Minibinder changes against a DUF192 domain-containing protein

The target was a DUF192 domain-containing protein from Terriglobia, possibly one domain of it, and the binder was a 71-residue minibinder.

Target sequence: MRNASRGTLLAEAATVADTSAKRRTGLLKHETLQPGDGLWIVPCEAVHTFGMKFEIDVLYLNKSRKILKIRERMAKRRISACLRAHSVLELPAGMAEATSSQVGDLLEFEKLPS

Starting binder, the first template: DDDDDFESSEDYRINRRLFRELEELVEQGKYEDVVRRFRRASRKHRGLLRSLQEIVRGVVEENLGGEYFLR

Folding the sequences together gives this model.
Amino acid sequence: MRNASRGTLLAEAATVADTSAKRRTGLLKHETLQPGDGLWIVPCEAVHTFGMKFEIDVLYLNKSRKILKIRERMAKRRISACLRAHSVLELPAGMAEATSSQVGDLLEFEKLPS
Amino acid sequence: DDDDDFESSEDYRINRRLFRELEELVEQGKYEDVVRRFRRASRKHRGLLRSLQEIVRGVVEENLGGEYFLR
Repeated sequence: MRNASRGTLLAEAATVADTSAKRRTGLLKHETLQPGDGLWIVPCEAVHTFGMKFEIDVLYLNKSRKILKIRERMAKRRISACLRAHSVLELPAGMAEATSSQVGDLLEFEKLPS
Repeated sequence: DDDDDFESSEDYRINRRLFRELEELVEQGKYEDVVRRFRRASRKHRGLLRSLQEIVRGVVEENLGGEYFLR
């Protein structure tokens, strides 16, 4: 997953959560998220951090993969939403800043393993 | 433009208001009120987003137990 608007790399290989079971599990089994990792949840408009062990950055995307909203360093035990979103990209905390990602930026990715 | 009609729809406004109320209750730790509020909205409206149902489920399971969420 690249930020095409900034020429930066958000994740080398994002895991895809495109089934009900994968979407429910999310990152709950993870103790951490390594730089270069990410979770792309589709379809999705809202997320929560109950049961999570670390903070994340949350990027809300439309169908064209434009960033609609960024929640940086989302705290544990919270809920967040962007009801216009089609999908969500969850990244290590600080990754949005490190990649200069902003609302309106266009993301692109190559075919993901399914 | 593809999403503009949704943003002005009654369903969008209902879901946005509902989400804001749920977020406030979560921040106050009033998890039983989260369930009651969501159930009330679900009885009145058929256009509630599945994403909102799933986050309510997660909040309840972590704080109230899975049996409490039974419908």

Every structure and every ranking described here was computed, and nothing was tested at the bench.

The first step made four changes to the binder: Phe19Ile in helix 2, and Leu49Tyr, Ile55Gln and Arg57Tyr in helix 4. Phe19 had rested against the target's Ile79, Ser80 and Ala81, Leu49 against its Leu83, and Ile55 against its Ala46, Val47, His48 and Ile79. Arg57 sat near the target's Arg24, a like charge. The set ranked far lower than the template, which stayed in place. The model no longer settled on a dependable arrangement, so there were no new contacts to read. Polar Gln55 probably suited the nonpolar surface around the target's Val47 and Ile79 poorly, but four changes came together.

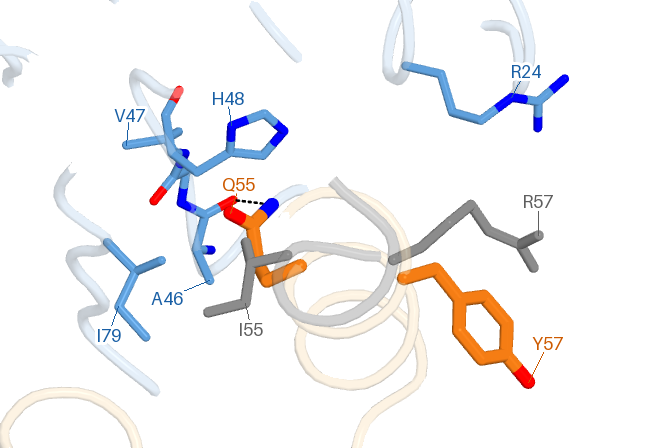
Ile55Gln and Arg57Tyr beside the target's Arg24, Ala46, Val47, His48 and Ile79, with old side chains in gray, new ones in orange and target residues in blue. Here and below, any dashes link polar atoms that lie close in one sampled model; the text counts only contacts that most of the models share.

The next step combined Arg16Leu and Val26Arg in helix 2 with Glu62Trp in helix 4. In the template, the binder's Arg16 only grazed the target's Leu83, Val26 lay against Phe50 and Ile79, and Glu62 against Phe50 and Gly51. Together the changes were predicted to impair binding severely, and none was kept. Again no reliable pose emerged. Arg26 would have brought a positive charge to a nonpolar patch with the target's Arg77 and Arg78 in the same region, a plausible source of trouble, though the step did not isolate it.

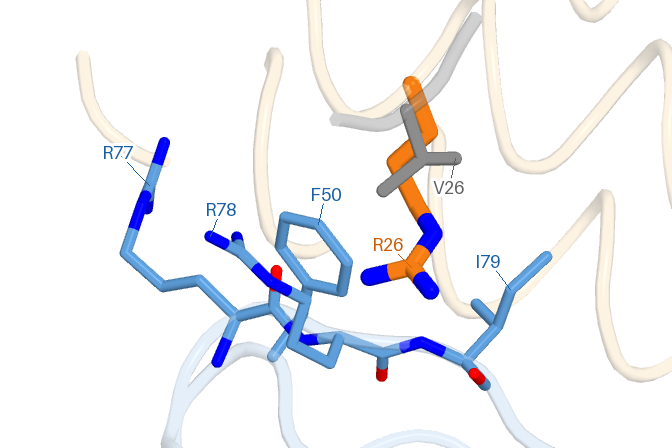
Val26Arg laid onto the earlier design's pose, near the target's Phe50, Arg77, Arg78 and Ile79.

Two neighbors in helix 2 were changed next, Leu22Ala and Glu23Ile. Leu22 had made slight contact with the target's Ile79, and Glu23 a fuller one with the same residue. The pair was a poorer predicted binder, so the template stood. Ala22 and Ile23 both still reached Ile79, but the binder's Phe19 shifted, giving up Ile79 and Ser80 for Ala46 and Leu83, and Ser51 lost Ala46. The smaller Ala22 may have loosened the packing here, but the two changes were not separated.

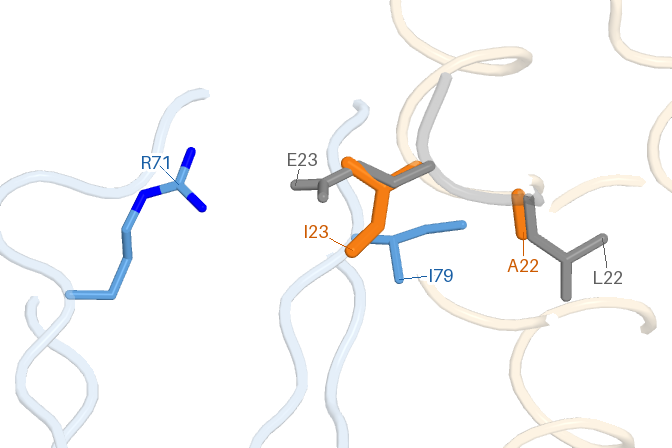
Glu23Ile and Leu22Ala near the target's Arg71 and Ile79.

Asn15Trp, in helix 2, was then tried with Arg50His, in helix 4. Asn15 had lightly touched the target's Leu83, while Arg50 had no steady contact. This version ranked lower than the template and was dropped. Trp15 did gain contact with the target's Ala81 and Leu83, while the binder's Ser51 lost Ala46. So a larger contact at position 15 did not bring a better prediction; perhaps the bulky ring crowded its surroundings.

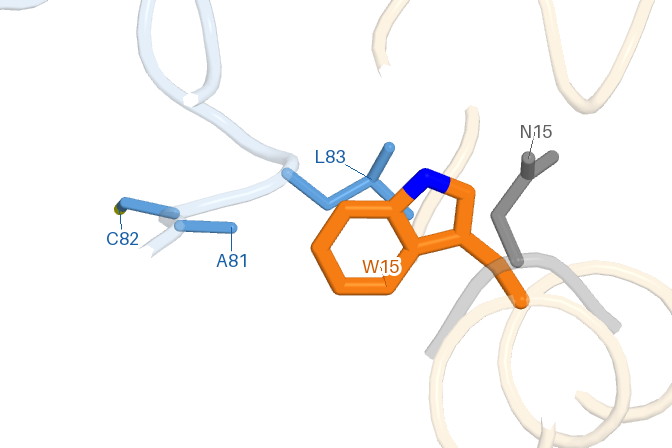
Asn15Trp near the target's Ala81, Cys82 and Leu83.

A conservative step followed: Asp3Glu in helix 1 and Glu54Asp in helix 4. Asp3 touched nothing steadily, whereas Glu54 formed a salt bridge with the target's Arg24. Predicted affinity was about the same, and the template was retained. Glu3 found no partner either, and Asp54, one carbon shorter, lost the salt bridge and merely brushed the target's His48. That salt bridge therefore seemed to contribute little in the model.

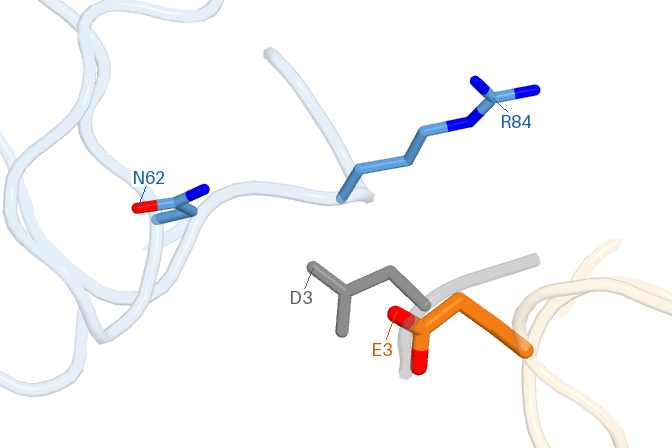
Asp3Glu with the target's Asn62 and Arg84.

Helix 4 was changed again with Val60Ser and Glu62Ala. Val60 had no steady contact with the target, and Glu62 lay against its Phe50 and Gly51. The pair was predicted to improve binding, and both changes became part of the template. Ser60 still touched nothing, while Ala62 kept the contact with the target's Phe50 and gave up Gly51. Removing a charge from beside an aromatic ring may have helped, although Val60Ser cannot be ruled out as a contributor.

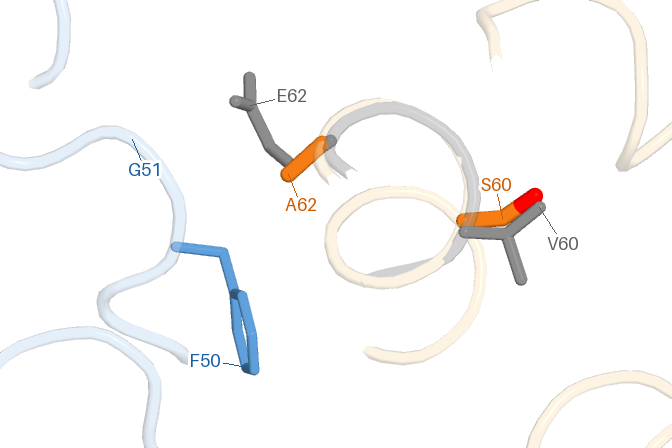
Glu62Ala and Val60Ser near the target's Phe50 and Gly51.

From this template, four changes were made: Phe6Tyr in helix 1, and Arg50Ala, Glu54Asn and Asn63Val in helix 4. Phe6 had no steady contact. Arg50 now sat close to the target's Arg23, a like charge, Glu54 paired with Arg24, and Asn63 lay against Phe50. The result was level with the template, so nothing was carried forward. Tyr6 grazed the target's Leu83, Ala50 touched nothing, Asn54 lightly met Arg24 and His48, and Val63 stayed on Phe50. Elsewhere the binder's Arg16 gained Leu83, but Glu23 lost a salt bridge with Arg71 and Leu49 lost Leu83. Gains and losses may simply have offset each other.

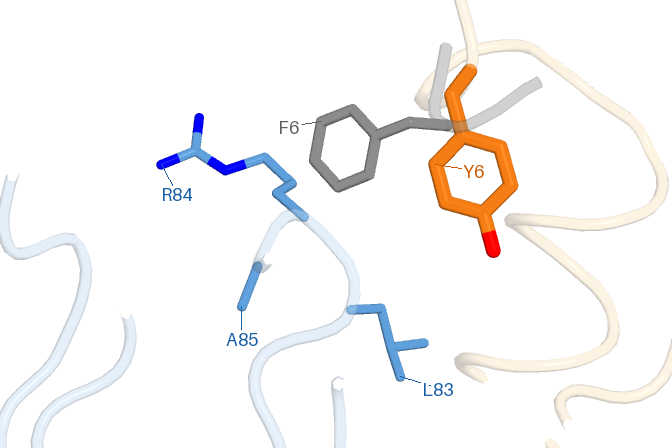
Phe6Tyr near the target's Leu83, Arg84 and Ala85.

The next step paired Phe19Pro in helix 2 with Arg57Glu in helix 4. Phe19 covered the target's Ile79, Ser80 and Ala81, and Arg57 lay against Arg24 despite their like charges. The pair was predicted to destabilize the complex strongly, and the template was unchanged. Glu57 did form a salt bridge with the target's Arg24, but Pro19 kept only Ala81. Proline fits poorly inside a helix, which may explain why the new salt bridge was not enough.

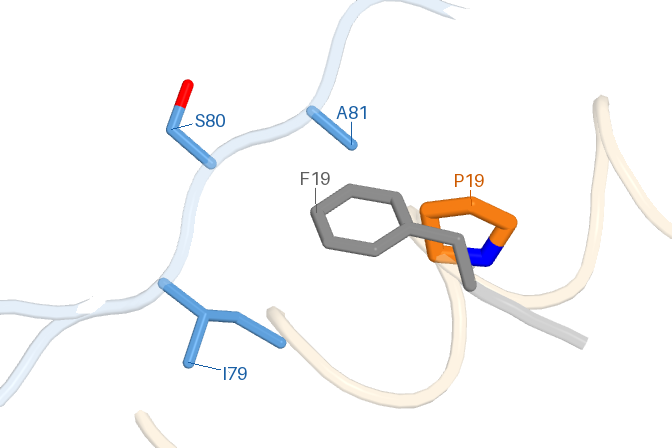
Phe19Pro near the target's Ile79, Ser80 and Ala81.

Four changes came next: Asn15Lys in helix 2, with Leu52Phe, Glu54Asn and Leu64Phe in helix 4. Asn15 grazed the target's Leu83, Leu52 grazed Ala46, Glu54 held its salt bridge with Arg24, and Leu64 touched nothing steadily. The set was a better predicted binder, and all four changes entered the template. Lys15 paired with the target's Glu45 and lay against Leu83, and Phe52 covered Ala46 and Leu83. Asn54 made only light contacts with Arg23, Arg24 and His48, and Phe64 made none. The binder's Leu49 lost Glu45 and Leu83, and Ser51 lost Ala46. Opposite charges at Lys15 and Glu45 offer a likely reason, but the credit cannot be divided.

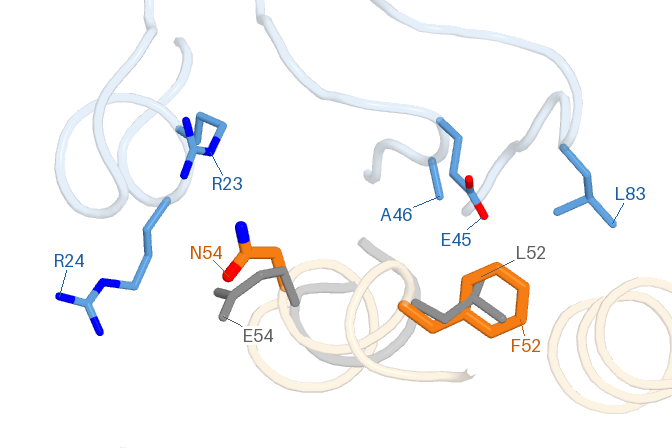
Leu52Phe and Glu54Asn near the target's Arg23, Arg24, Glu45, Ala46 and Leu83.

Glu7Ile in helix 1 was then combined with Arg16Ile in helix 2. Glu7 formed a salt bridge with the target's Arg84, and Arg16 lightly touched Leu83. Predicted affinity barely differed from the template's, and neither change was adopted. Ile7 lost its contact altogether, Ile16 settled more fully against the target's Leu83, and the binder's Asp5 gained Lys63. The added nonpolar contact may have made up for the missing salt bridge.

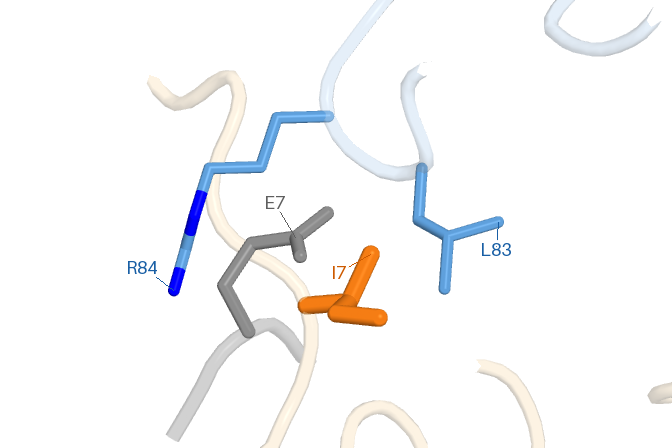
Glu7Ile near the target's Leu83 and Arg84.

Two close substitutions followed, Lys15Arg in helix 2 and Ile55Val in helix 4. Lys15 paired with the target's Glu45 and touched Leu83; Ile55 lay against Ala46, Val47, His48 and Ile79. The ranking was essentially unchanged, so the template was kept. Arg15 preserved both contacts, Val55 lost only His48, and the binder's Glu27 gained Arg78. Both positions kept their chemical character, positive at 15 and branched and nonpolar at 55, which fits the lack of change.

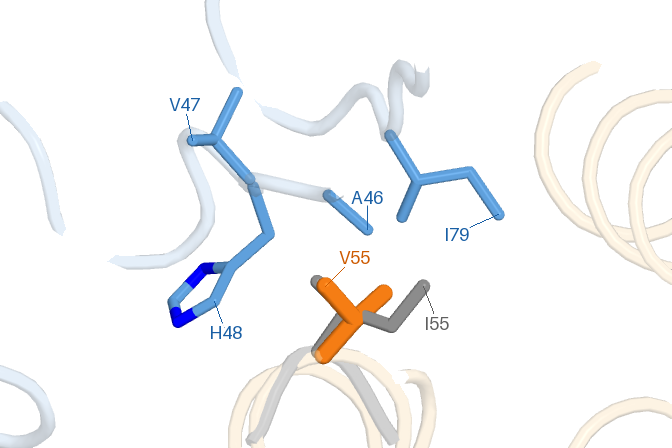
Ile55Val near the target's Ala46, Val47, His48 and Ile79.

Another step changed three helices at once: Glu7Asn in helix 1, Phe19Ser in helix 2 and Arg57Pro in helix 4. Glu7 held the target's Arg84, Phe19 covered Ile79, Ser80 and Ala81, and Arg57 lay near Arg24. The combination ranked far below the template and was discarded. No trustworthy pose remained. Small, polar Ser19 could hardly replace the nonpolar surface of Phe19, though the other two changes may have done harm as well.

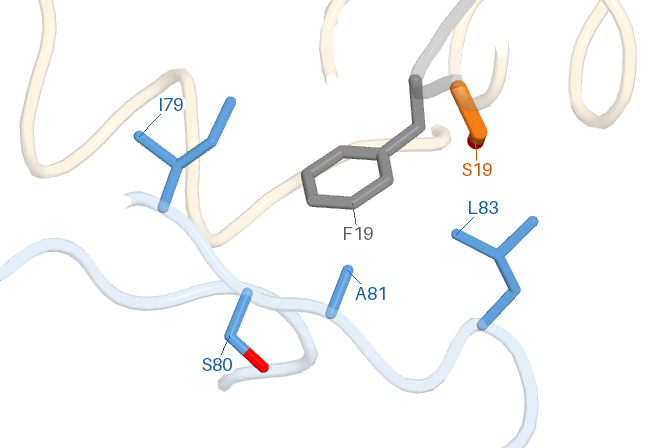
Phe19Ser laid onto the earlier design's pose, near the target's Ile79, Ser80, Ala81 and Leu83.

Phe19Ile returned in helix 2, now with Tyr31His in helix 3 and Ser51Ala and Ile55Val in helix 4. Phe19 and Ile55 had their usual contacts, Tyr31 lay against the target's Phe50, and Ser51 hydrogen-bonded to Glu45. Binding was predicted to be much weaker, and the template held. Ile19 kept only the target's Ala81, His31 stayed on Phe50, Ala51 touched Glu45 without the hydrogen bond, and Val55 lost His48. The binder's Glu23 also lost its salt bridge with Arg71. Since Ile55Val had made little difference in an earlier pair, the smaller side chain at 19 is a likelier contributor.

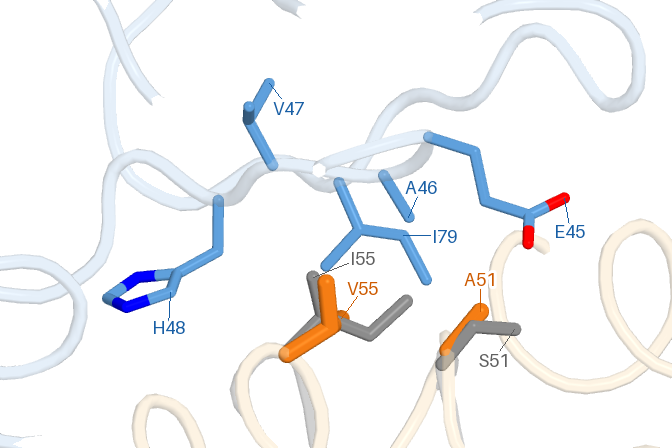
Ile55Val and Ser51Ala near the target's Glu45, Ala46, Val47, His48 and Ile79.

Three changes mostly away from the interface came next: Asp1Asn in the leading loop, Phe6Tyr in helix 1 and Arg39Lys in helix 3. Only Phe6 met the target, with a light touch on Leu83. This version was predicted to stabilize the complex, and all three changes joined the template. Tyr6 made the same light contact, and Asn1 and Lys39 made none. The contacts do not explain the gain.

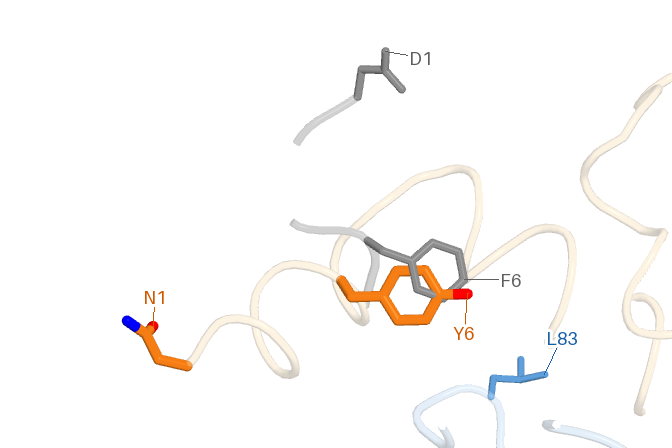
Phe6Tyr and Asp1Asn, with the target's Leu83.

The new template then took Arg16Glu and Glu23Arg in helix 2 and Tyr31Trp in helix 3. Arg16 grazed the target's Leu83, Glu23 lay against Ile79, and Tyr31 against Phe50. The trio was a much poorer predicted binder and was not kept. Glu16 leaned more fully on Leu83 and Arg23 stayed on Ile79, but Trp31 lost its steady contact and the binder's Glu7 lost its salt bridge with Arg84. Arg23 also put a positive charge near the target's Arg71, a likely but unisolated penalty.

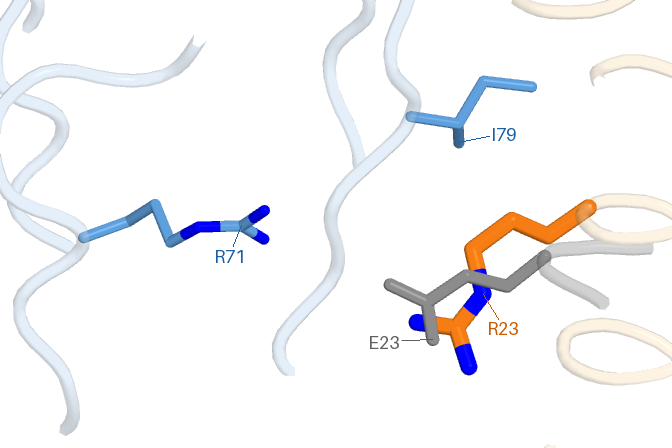
Glu23Arg near the target's Arg71 and Ile79.

Tyr6Asn in helix 1 was tried with Leu22Glu in helix 2. Both old residues made only light contacts, Tyr6 with the target's Leu83 and Leu22 with Ile79. Even so, the pair was predicted to impair binding badly, and the template remained. The model gave no dependable pose. A charge at 22, facing nonpolar Ile79, is a reasonable suspect.

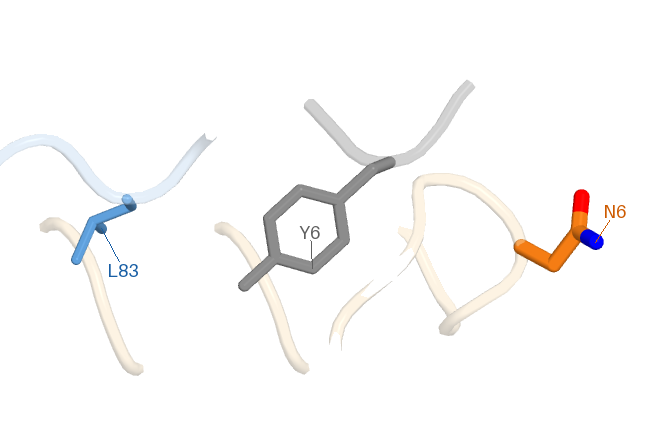
Tyr6Asn laid onto the earlier design's pose, near the target's Leu83.

A further step joined Glu7Trp in helix 1, Leu22Asn in helix 2, and Phe52Ala and Ala62Trp in helix 4. Glu7 paired with the target's Arg84, Leu22 grazed Ile79, Phe52 covered Ala46 and Leu83, and Ala62 sat on Phe50. The set ranked far lower, and none of it was carried forward. No dependable pose was left to compare. Ala52 would have given up much of the nonpolar surface of Phe52, but four simultaneous changes leave the cause open.

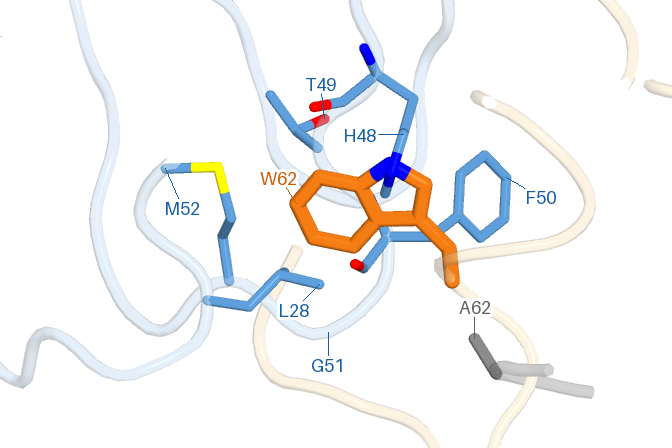
Ala62Trp laid onto the earlier design's pose, near the target's Leu28, His48, Thr49, Phe50, Gly51 and Met52.

The best design was therefore the template built from the three accepted steps, carrying Asp1Asn, Phe6Tyr, Asn15Lys, Arg39Lys, Leu52Phe, Glu54Asn, Val60Ser, Glu62Ala and Leu64Phe. It ranked far higher than the starting binder.

Final binder: NDDDDYESSEDYRIKRRLFRELEELVEQGKYEDVVRRFKRASRKHRGLLRSFQNIVRGVSEANFGGEYFLR

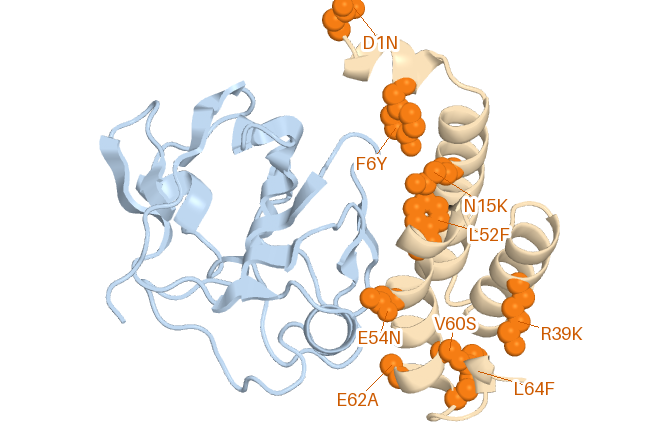
The whole final complex, with the target in pale blue, the binder in pale orange and the side chains that differ from the start as orange spheres.

What this target wants, according to the predictions, is a nonpolar core with well-placed charges around it. Binder position 19 favors a large aromatic: Phe19 covers the target's Ile79, Ser80 and Ala81, and every set replacing it, with Ile, Pro or Ser, fell far behind. Position 55 favors a branched nonpolar side chain against Ala46, Val47 and Ile79; Val was tolerated in one pair, while Gln appeared only in a failed set. Nonpolar residues also look sensible at 22 and 26, and Phe52 belongs to the best design, though no step tested these alone. Against the target's Phe50, Tyr31 and a small Ala62 are the safest choices seen, since Trp at either position came only with large losses. A positive charge at 15 suits the target's Glu45, and Lys and Arg seemed interchangeable there. Glu23 is best left alone near Arg71. The salt bridges from Glu7 and Glu54 to target arginines appeared replaceable, so one charge pair should not be bought at the expense of the core. The things to avoid are proline within the helices, charge facing Ile79, and bulk added only to gain contact, as with Trp15. Most of these lessons come from combined changes and remain tentative.